# Walking a helical minibinder across the surface of a thioesterase

The problem here is a mixed surface. The target, a PaaI family thioesterase from Oscillospiraceae, offers a greasy patch of aromatic and aliphatic side chains, but charged residues of both signs ring it, and a nearby loop leaves backbone polar groups exposed. A binder must fill the patch with hydrophobic bulk, satisfy the polar groups, and avoid setting like charges side by side.

Whether a substitution strengthens, weakens or preserves binding is judged here by computation, as are all the structures; nothing is measured.

Target sequence: MSIPNGQAQMEQSIRDSLAELERRQDTISGMMALHFEEYDEAGPSLTFSLVPAPWMSNPMGVMHGGIVSSALDSTMGALSFCQVGEGSRTPTVTMSVTFLRPVPLDKKIYLRAKCSSSGRTLNNLTAELWAEGAPDRLLATACGTYFRASSGQSPLH

Starting binder sequence: MTLYERVLRAARAARDAGTVTKNARAEIRFPLFFYLQQYDASAARNGSPTEEERRELEEVSSLVSEVLS

Folding the sequences together gives this model.
Amino acid sequence: MSIPNGQAQMEQSIRDSLAELERRQDTISGMMALHFEEYDEAGPSLTFSLVPAPWMSNPMGVMHGGIVSSALDSTMGALSFCQVGEGSRTPTVTMSVTFLRPVPLDKKIYLRAKCSSSGRTLNNLTAELWAEGAPDRLLATACGTYFRASSGQSPLH
Amino acid sequence: MTLYERVLRAARAARDAGTVTKNARAEIRFPLFFYLQQYDASAARNGSPTEEERRELEEVSSLVSEVLS
Repeated sequence: MSIPNGQAQMEQSIRDSLAELERRQDTISGMMALHFEEYDEAGPSLTFSLVPAPWMSNPMGVMHGGIVSSALDSTMGALSFCQVGEGSRTPTVTMSVTFLRPVPLDKKIYLRAKCSSSGRTLNNLTAELWAEGAPDRLLATACGTYFRASSGQSPLH
Repeated sequence: MTLYERVLRAARAARDAGTVTKNARAEIRFPLFFYLQQYDASAARNGSPTEEERRELEEVSSLVSEVLS
């Protein structure tokens, strides 16, 4: 059964937004070039992917842990932001990353965040990272806590 | 189309529809998340936002608050 036009339109809007973000090659967010894969409102969950680039390497020829962490943080942050009420920013309060295995630079990487709980002031999320073709072989995991408290104020104050 | 323009377009469409579905909310929130990152990064790099950037942020903030309130 196909997704209603509203879902497909929403997903395309997200893809286009990430494509516009990627045009800013003077930021880590733009250079990281996250691509949209899936947003499941019912979960809720959000999946991004990225194609590794040479600048992401550590001296050993695998993805730098800081880039792994940044991609996981961006994925959890985006999901958390979509779960908060009107106008709220959801800055990272804490994040913990477990580096299970080296992340290769020659395969597409997937990142999936899930919201594990929401309270009045905090969203708790988890995330997983794997390489294309091996979704059951996790390379890194994360958990994070993000602010969500707002009293109807614009997220821009 | 910039992220600023994408947020405004999505918010105006939701306002004109008279109700904000889950999909419409996501169409607003996703570009807004990245727009705010770009705004904050520009302001940090330059020490402060430009007058144009401040006006754009105020416009986005006002409309999004109206639509998602």

On the target, Met10, Ile14, Leu18, Leu21, Tyr39, Leu46, Phe81 and Cys82 supply much of the grease. Asp16, Glu20, Asp26, Glu41 and Glu86 are acidic; Arg24 and Arg89 are basic. The binder is a 69-residue bundle of three helices, and helix 2 makes most of the contacts. Each variant below is compared with the working design, which is replaced, with all the variant's substitutions, only when the variant is predicted to bind better.

1. The first variant combines p.Arg6Gln, p.Asn23Arg and p.Phe33Ala. In the binder's helix 1, Arg6 forms a salt bridge with target Asp16. In helix 2, Asn23 hydrogen-bonds to the backbone of target Gly6 and touches Met10, while Phe33 lies against Gly77, Ala78 and Phe81. Predicted call for the three together: much worse, so the working design stays. The model gives no reliable placement for the new side chains. A likely contributor is the loss of charge at 6 and of aromatic bulk at 33, though the three effects cannot be separated.

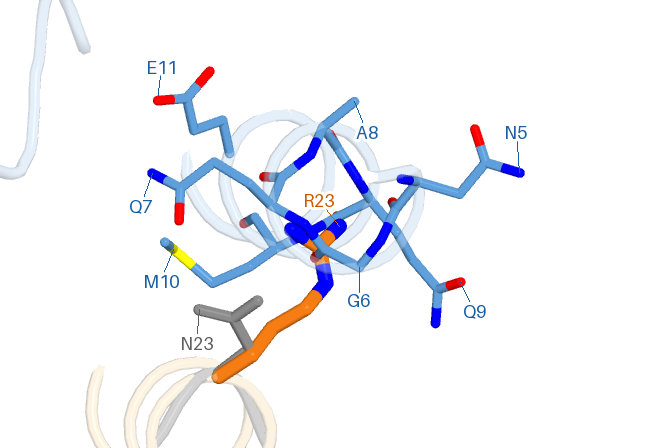
Close-up of p.Asn23Arg, laid onto the earlier design's pose near target Gly6 and Met10, with the old side chain gray, the new one orange and the target's residues blue. In every panel, a dashed line is a polar contact in that particular model; the text goes by what most predictions agree on, which may be fewer bonds.

2. The next variant carries p.Arg6Glu, p.Gln38Glu and p.Ser61Arg. Arg6 again starts from its salt bridge with target Asp16; Gln38, in helix 2, rests on Leu21; Ser61, in helix 3, meets Leu156. Once these substitutions are made, the binder is predicted to grip the target far more loosely than the working design does, and they are dropped. The new contacts cannot be read with confidence. Glu6 would put a negative charge near Asp16, which probably hurts, but the other two changes may matter as well.

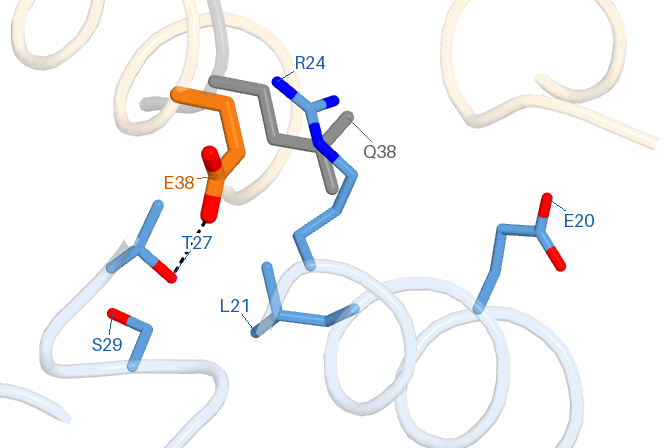
Close-up of p.Gln38Glu, with target Leu21 and Arg24 among the residues drawn.

3. Here p.Met1Arg, p.Phe30Trp and p.Leu68Lys arrive together. Met1, in the loop before helix 1, only grazes target Glu20. Phe30, in helix 2, sits among Ile14, Tyr39, Leu46 and Cys82, and Leu68, in helix 3, lies against Glu86. Predicted effect of the set: strongly unfavorable for binding; the working design is unchanged. No dependable pose emerges. The two new positive charges would face acidic residues, so charge alone does not account for the result; tryptophan's greater size in the greasy pocket is one possible cause.

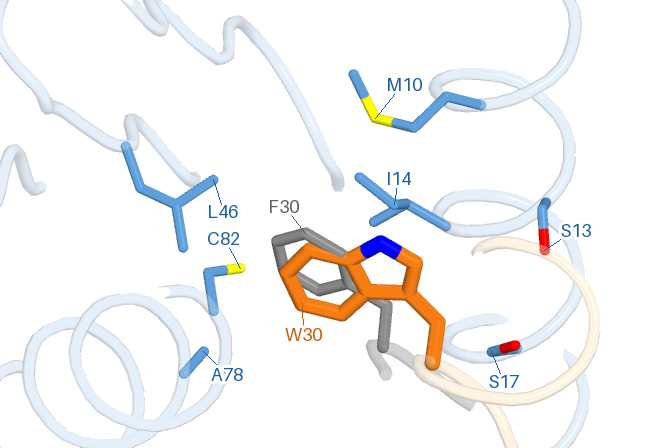
Close-up of p.Phe30Trp, with target Ile14, Leu46 and Cys82 among the residues drawn.

4. A single substitution, p.Phe34Val, tests one helix 2 side chain that covers target Leu18 and Leu21. It seems that p.Phe34Val, placed in the working design, is highly unfavorable to binding, as far as the prediction goes, and phenylalanine is kept. Valine's contacts are not resolved. Because nothing else changes, the predicted loss belongs to this position. Valine is still hydrophobic but smaller and not aromatic, so it probably covers the leucines less fully.

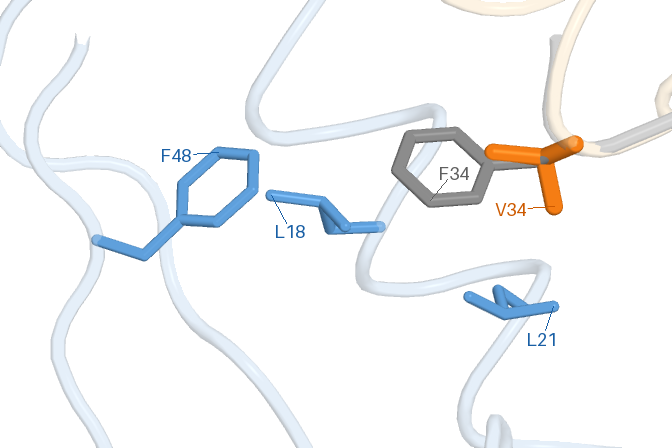
Close-up of p.Phe34Val, laid onto the earlier design's pose beside target Leu18, Leu21 and Phe48.

5. Another single change, p.Arg25Phe, replaces a helix 2 side chain that hydrogen-bonds to the backbone of target Cys82 and Val84. Predicted call: much worse, and Arg25 remains. The model does not settle on a position for Phe25. The likely reason is that phenylalanine's side chain has no polar group with which to replace those hydrogen bonds.

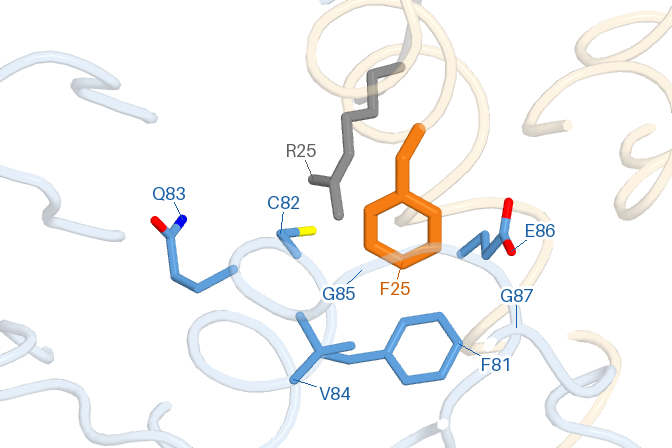
Close-up of p.Arg25Phe, laid onto the earlier design's pose near target Cys82 and Val84.

6. This variant joins p.Gln37Asp, p.Arg45Ile and p.Leu68Ala. Gln37, in helix 2, makes only slight contact with target Ser29. Arg45, near the end of the same helix, has a salt bridge with Asp26 but also lies close to the like charge of Arg24. Leu68, in helix 3, touches Glu86. With all three in place, the binder is predicted to hold the target far more loosely than the working design, which therefore stands. The new contacts are unclear. Losing the salt bridge at 45 may contribute, but the grouping prevents any firm assignment.

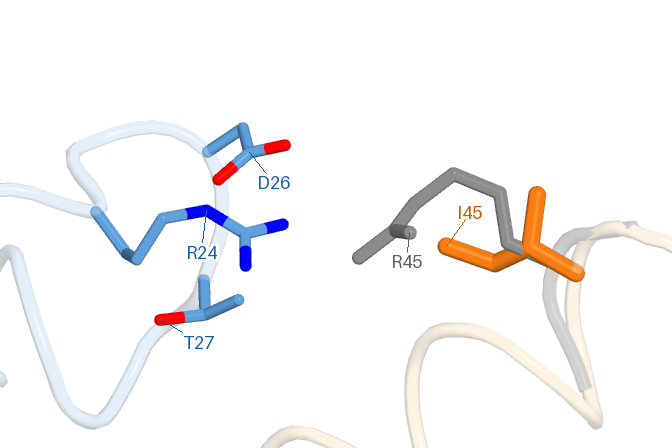
Close-up of p.Arg45Ile, laid onto the earlier design's pose near target Arg24 and Asp26.

7. Now p.Lys22Arg, p.Gln37Tyr and p.Leu68Ala are made together. Lys22, at the start of helix 2, lies against target Glu41; Gln37 and Leu68 have the contacts just described. Predicted effect: strongly unfavorable for binding, and none of the three is carried forward. Again, no trustworthy pose is available. Arginine keeps the positive charge at 22, so suspicion falls more naturally on the bulky tyrosine or the shortened residue 68, but the data do not choose between them.

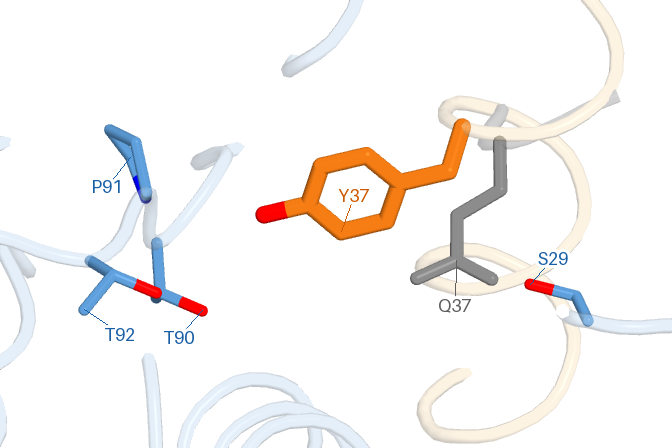
Close-up of p.Gln37Tyr, laid onto the earlier design's pose near target Ser29 and Thr90.

8. The next variant contains p.Arg6His, p.Gln38Asp and p.Arg45Leu. Before the change, Arg6 pairs with target Asp16, Gln38 rests on Leu21, and Arg45 pairs with Asp26 while crowding Arg24. It seems that this trio, placed in the working design, is favorable to binding by prediction, and all three substitutions carry forward. His6 now touches Ser17, Asp38 forms a salt bridge with Arg24, and Leu45 has no lasting target contact. A plausible reason is better charge matching around Arg24, with an acid gained and a nearby positive charge removed. The credit remains shared.

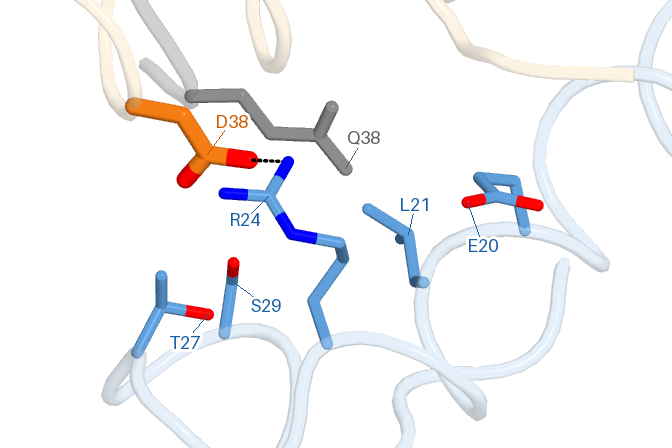
Close-up of p.Gln38Asp, with target Leu21 and Arg24 among the residues drawn.

9. On this updated design, p.Ala26Val, p.Glu27Leu and p.Asp40Glu are combined, all in helix 2. Ala26 touches target Met10 and Tyr39; Glu27 hydrogen-bonds to Ser13 and also meets Met10; Asp40 forms a salt bridge with Arg89. Predicted call: much worse, so the set is rejected. Val26 keeps its neighbors, but Leu27 retains only Met10 and Glu40 loses its steady hold on Arg89. Arg25's backbone hydrogen bonds also disappear. The shared loss of polar contacts is the likeliest explanation.

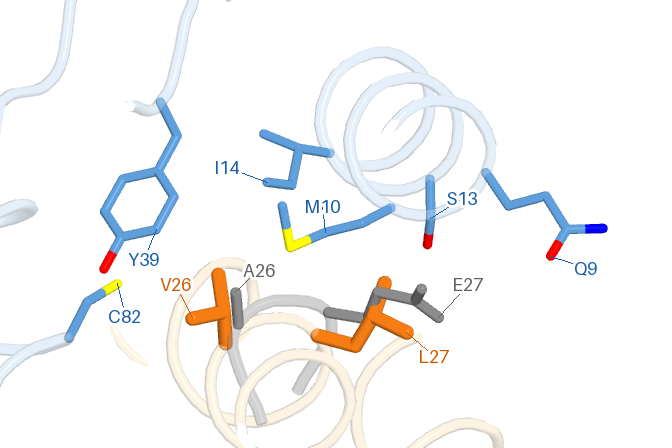
Close-up of p.Ala26Val and p.Glu27Leu, with target Met10, Ser13 and Tyr39 among the residues drawn.

10. This variant brings together p.Phe33Trp, p.Asp38Ser and p.Asn46Gln, also in helix 2. Phe33 covers target Gly77, Ala78 and Phe81, Asp38 pairs with Arg24, and Asn46 has no stable target contact. Once they are made, the binder is predicted to grip far more loosely than the working design does, and that design is retained. No new contacts can be assigned securely. Serine's lack of charge opposite Arg24 and tryptophan's extra bulk are both possible causes.

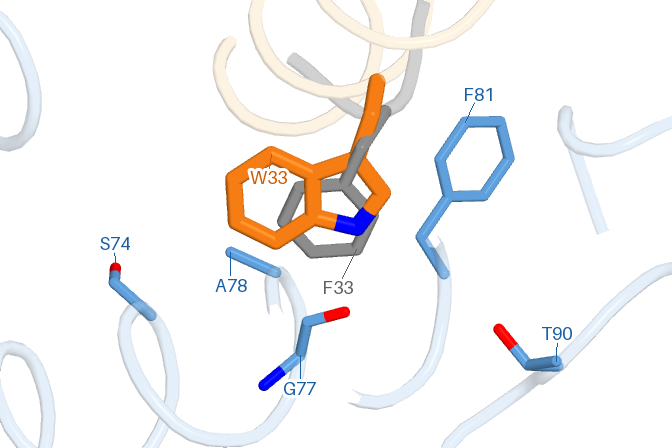
Close-up of p.Phe33Trp, with target Gly77, Ala78 and Phe81 among the residues drawn.

11. Three more helix 2 changes follow: p.Glu27Pro, p.Phe34Gln and p.Leu36Asn. Glu27 hydrogen-bonds to target Ser13, Phe34 reaches Leu18, Leu21, Phe48 and Ala78, and Leu36 lies on Phe81. Predicted effect: strongly unfavorable for binding; the original residues stay. The modelled arrangement is too uncertain to interpret. Two hydrophobic side chains become polar against a greasy surface, which probably costs contact, while proline may also disturb the helix.

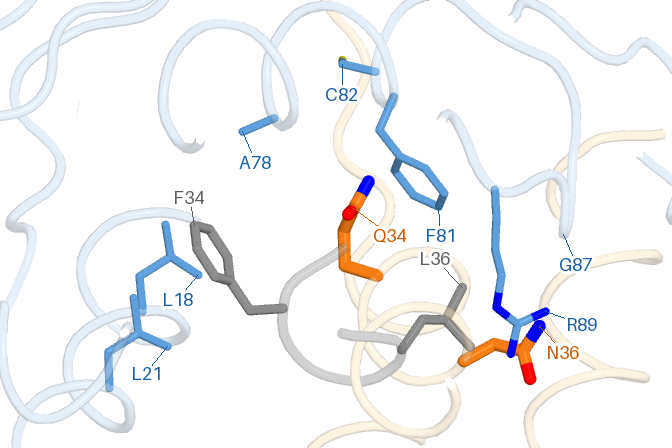
Close-up of p.Phe34Gln and p.Leu36Asn, laid onto the earlier design's pose near target Leu18, Leu21 and Phe81.

12. Helix 2 is changed again with p.Glu27Lys, p.Arg29Glu and p.Leu36Ile. Glu27 still hydrogen-bonds to target Ser13. Arg29 hydrogen-bonds to the backbone of Phe81 and Gly85 and lies along Phe81 and Cys82, and Leu36 covers Phe81. It seems that the trio, placed in the working design, is highly unfavorable to predicted binding, and it is set aside. Its contacts are not resolved. Two charge reversals are the most conspicuous changes, but isoleucine's part cannot be excluded.

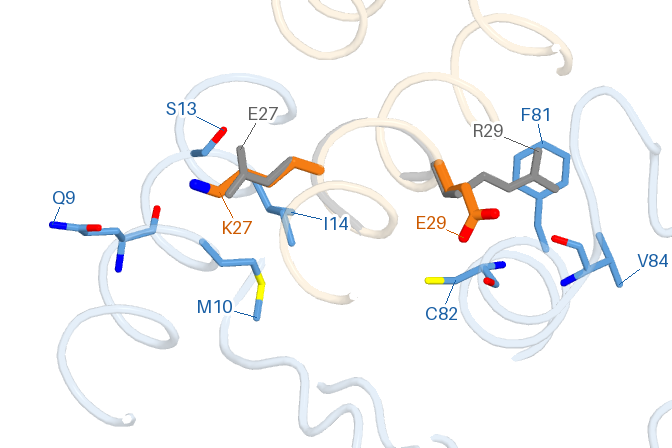
Close-up of p.Arg29Glu and p.Glu27Lys, laid onto the earlier design's pose near target Ser13, Phe81 and Cys82.

13. A lone substitution, p.Asp38Gly, removes the helix 2 side chain that forms a salt bridge with target Arg24. Predicted call: better, and Gly38 enters the working design. Its own backbone now hydrogen-bonds to Arg24, so contact with that residue survives in another form. Why this should beat a salt bridge is not evident from the contacts.

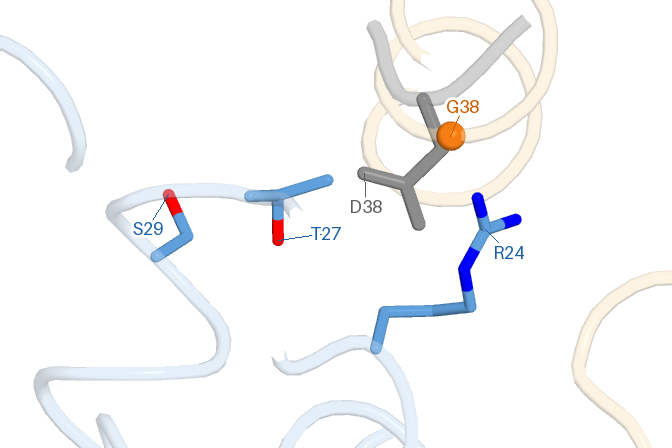
Close-up of p.Asp38Gly, with target Arg24, Thr27 and Ser29 drawn.

14. This variant makes p.Pro31Lys, p.Gly38Asp and p.Asn46Arg together in helix 2. Pro31 touches target Ser17, Gly38 has its backbone hydrogen bond to Arg24, and Asn46 has no stable contact. With these changes, the binder is predicted to grip the target more tightly than the working design does, and all three carry forward. Lys31 hydrogen-bonds to Ser13 and still touches Ser17; Asp38 recovers its salt bridge with Arg24; Arg46 remains without a target partner. The added polar contact at 31 may help, but the gain cannot be credited to one substitution.

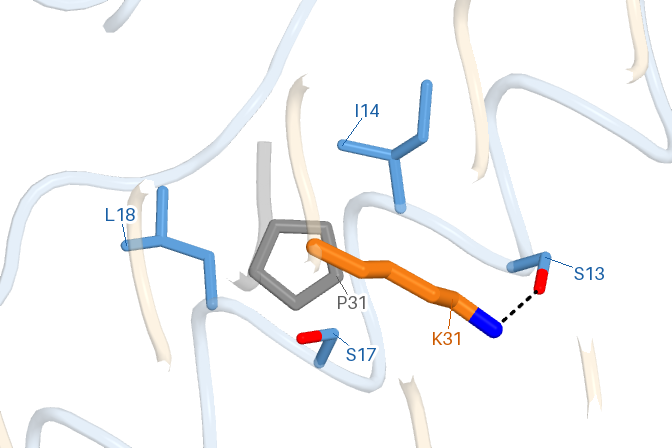
Close-up of p.Pro31Lys, with target Ser13, Ile14 and Ser17 among the residues drawn.

15. Next come p.Glu27Asp and p.Arg29Leu in helix 2, with p.Glu58Met in helix 3. Glu27 hydrogen-bonds to target Ser13 and touches Ile14; Arg29 hydrogen-bonds to the backbone of Phe81 and Glu86; Glu58 has no steady contact. Predicted effect: strongly unfavorable for binding, so these changes are discarded. Asp27 keeps the Ser13 hydrogen bond, and Met58 still lacks a partner. Leu29 continues to cover Phe81 and Cys82 but cannot hydrogen-bond to the backbone, which is the clearest likely cause.

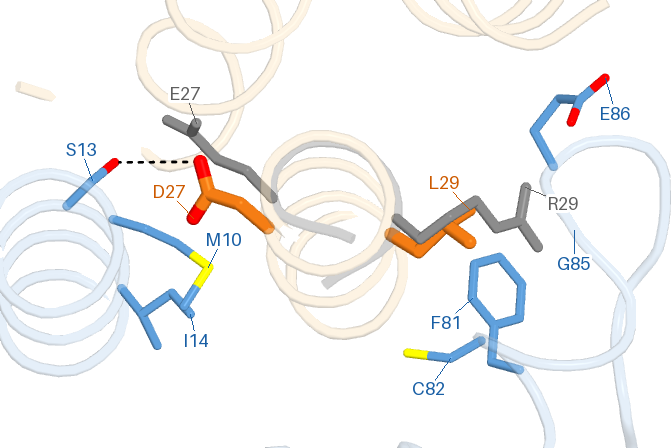
Close-up of p.Arg29Leu and p.Glu27Asp, with target Ser13, Phe81, Cys82 and Glu86 among the residues drawn.

16. Finally for position 27, p.Glu27Arg is made alone, replacing the side chain that hydrogen-bonds to target Ser13 and touches Ile14. It seems that p.Glu27Arg, placed in the working design, is highly unfavorable to predicted binding, and Glu27 is kept. Arginine's contacts cannot be read reliably. The likely reason is that a larger, positively charged group suits this spot poorly where a compact acid fits.

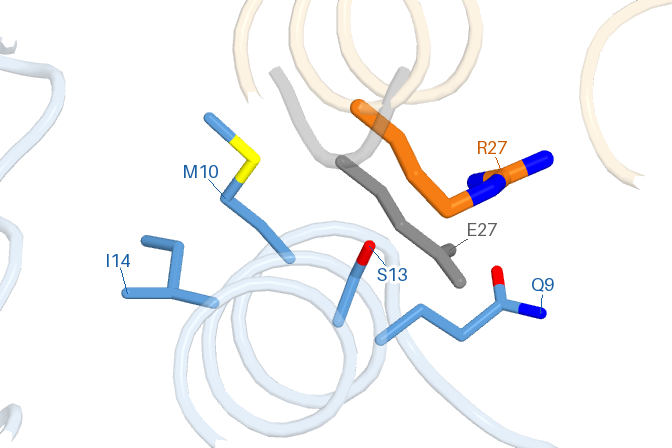
Close-up of p.Glu27Arg, with target Met10, Ser13 and Ile14 among the residues drawn.

The overall best is the design that gained Lys31, Asp38 and Arg46 together. Relative to the start it carries p.Arg6His, p.Pro31Lys, p.Gln38Asp, p.Arg45Leu and p.Asn46Arg, and it is predicted to bind far better.

Final binder sequence: MTLYEHVLRAARAARDAGTVTKNARAEIRFKLFFYLQDYDASAALRGSPTEEERRELEEVSSLVSEVLS

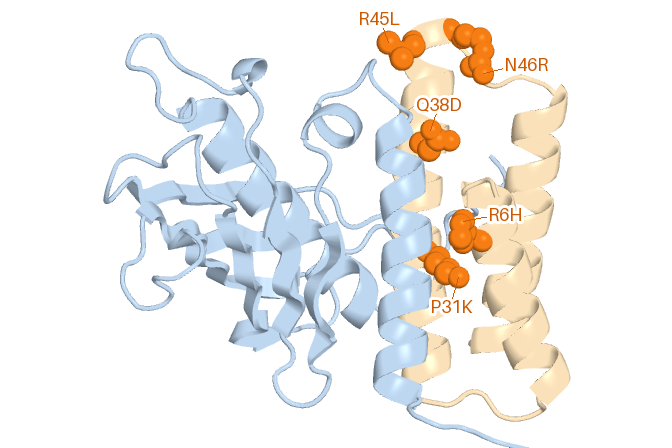
The whole final complex, with the target pale blue, the binder pale orange and the side chains that differ from the start shown as orange spheres.

What does this target want from a binder? The predictions favor a helix 2 with a greasy face. Phe34 is the best-supported case: valine alone is predicted to be far worse, so large aromatic bulk looks important against Ile14 and Leu18. Phe30, Leu32, Phe33 and Leu36 also line the hydrophobic patch. Changes at 30, 33 and 36 all accompany large predicted losses, but always in company, so keeping those residues is prudent rather than proven.

Polar side chains matter just as much. Glu27 is best left alone: arginine fails by itself in the predictions, and every other replacement tried there belongs to a losing group. Arg25 should also stay, given the isolated phenylalanine result, although its hydrogen bonds do not persist in the final modelled interface. Arg29 probably needs its ability to hydrogen-bond to the backbone around Phe81, and Asp40 offers a salt bridge to Arg89.

Around Arg24, the predictions favor relieving positive charge. Leu45 and Asp38 arrive together in an improved design, but Asp38 is not uniquely required, since glycine does better in one direct comparison. Lys31 and His6 are reasonable choices whose individual value is untested. What to avoid is clearer: shrinking Phe34, placing arginine at 27, or giving up the polar group at 25.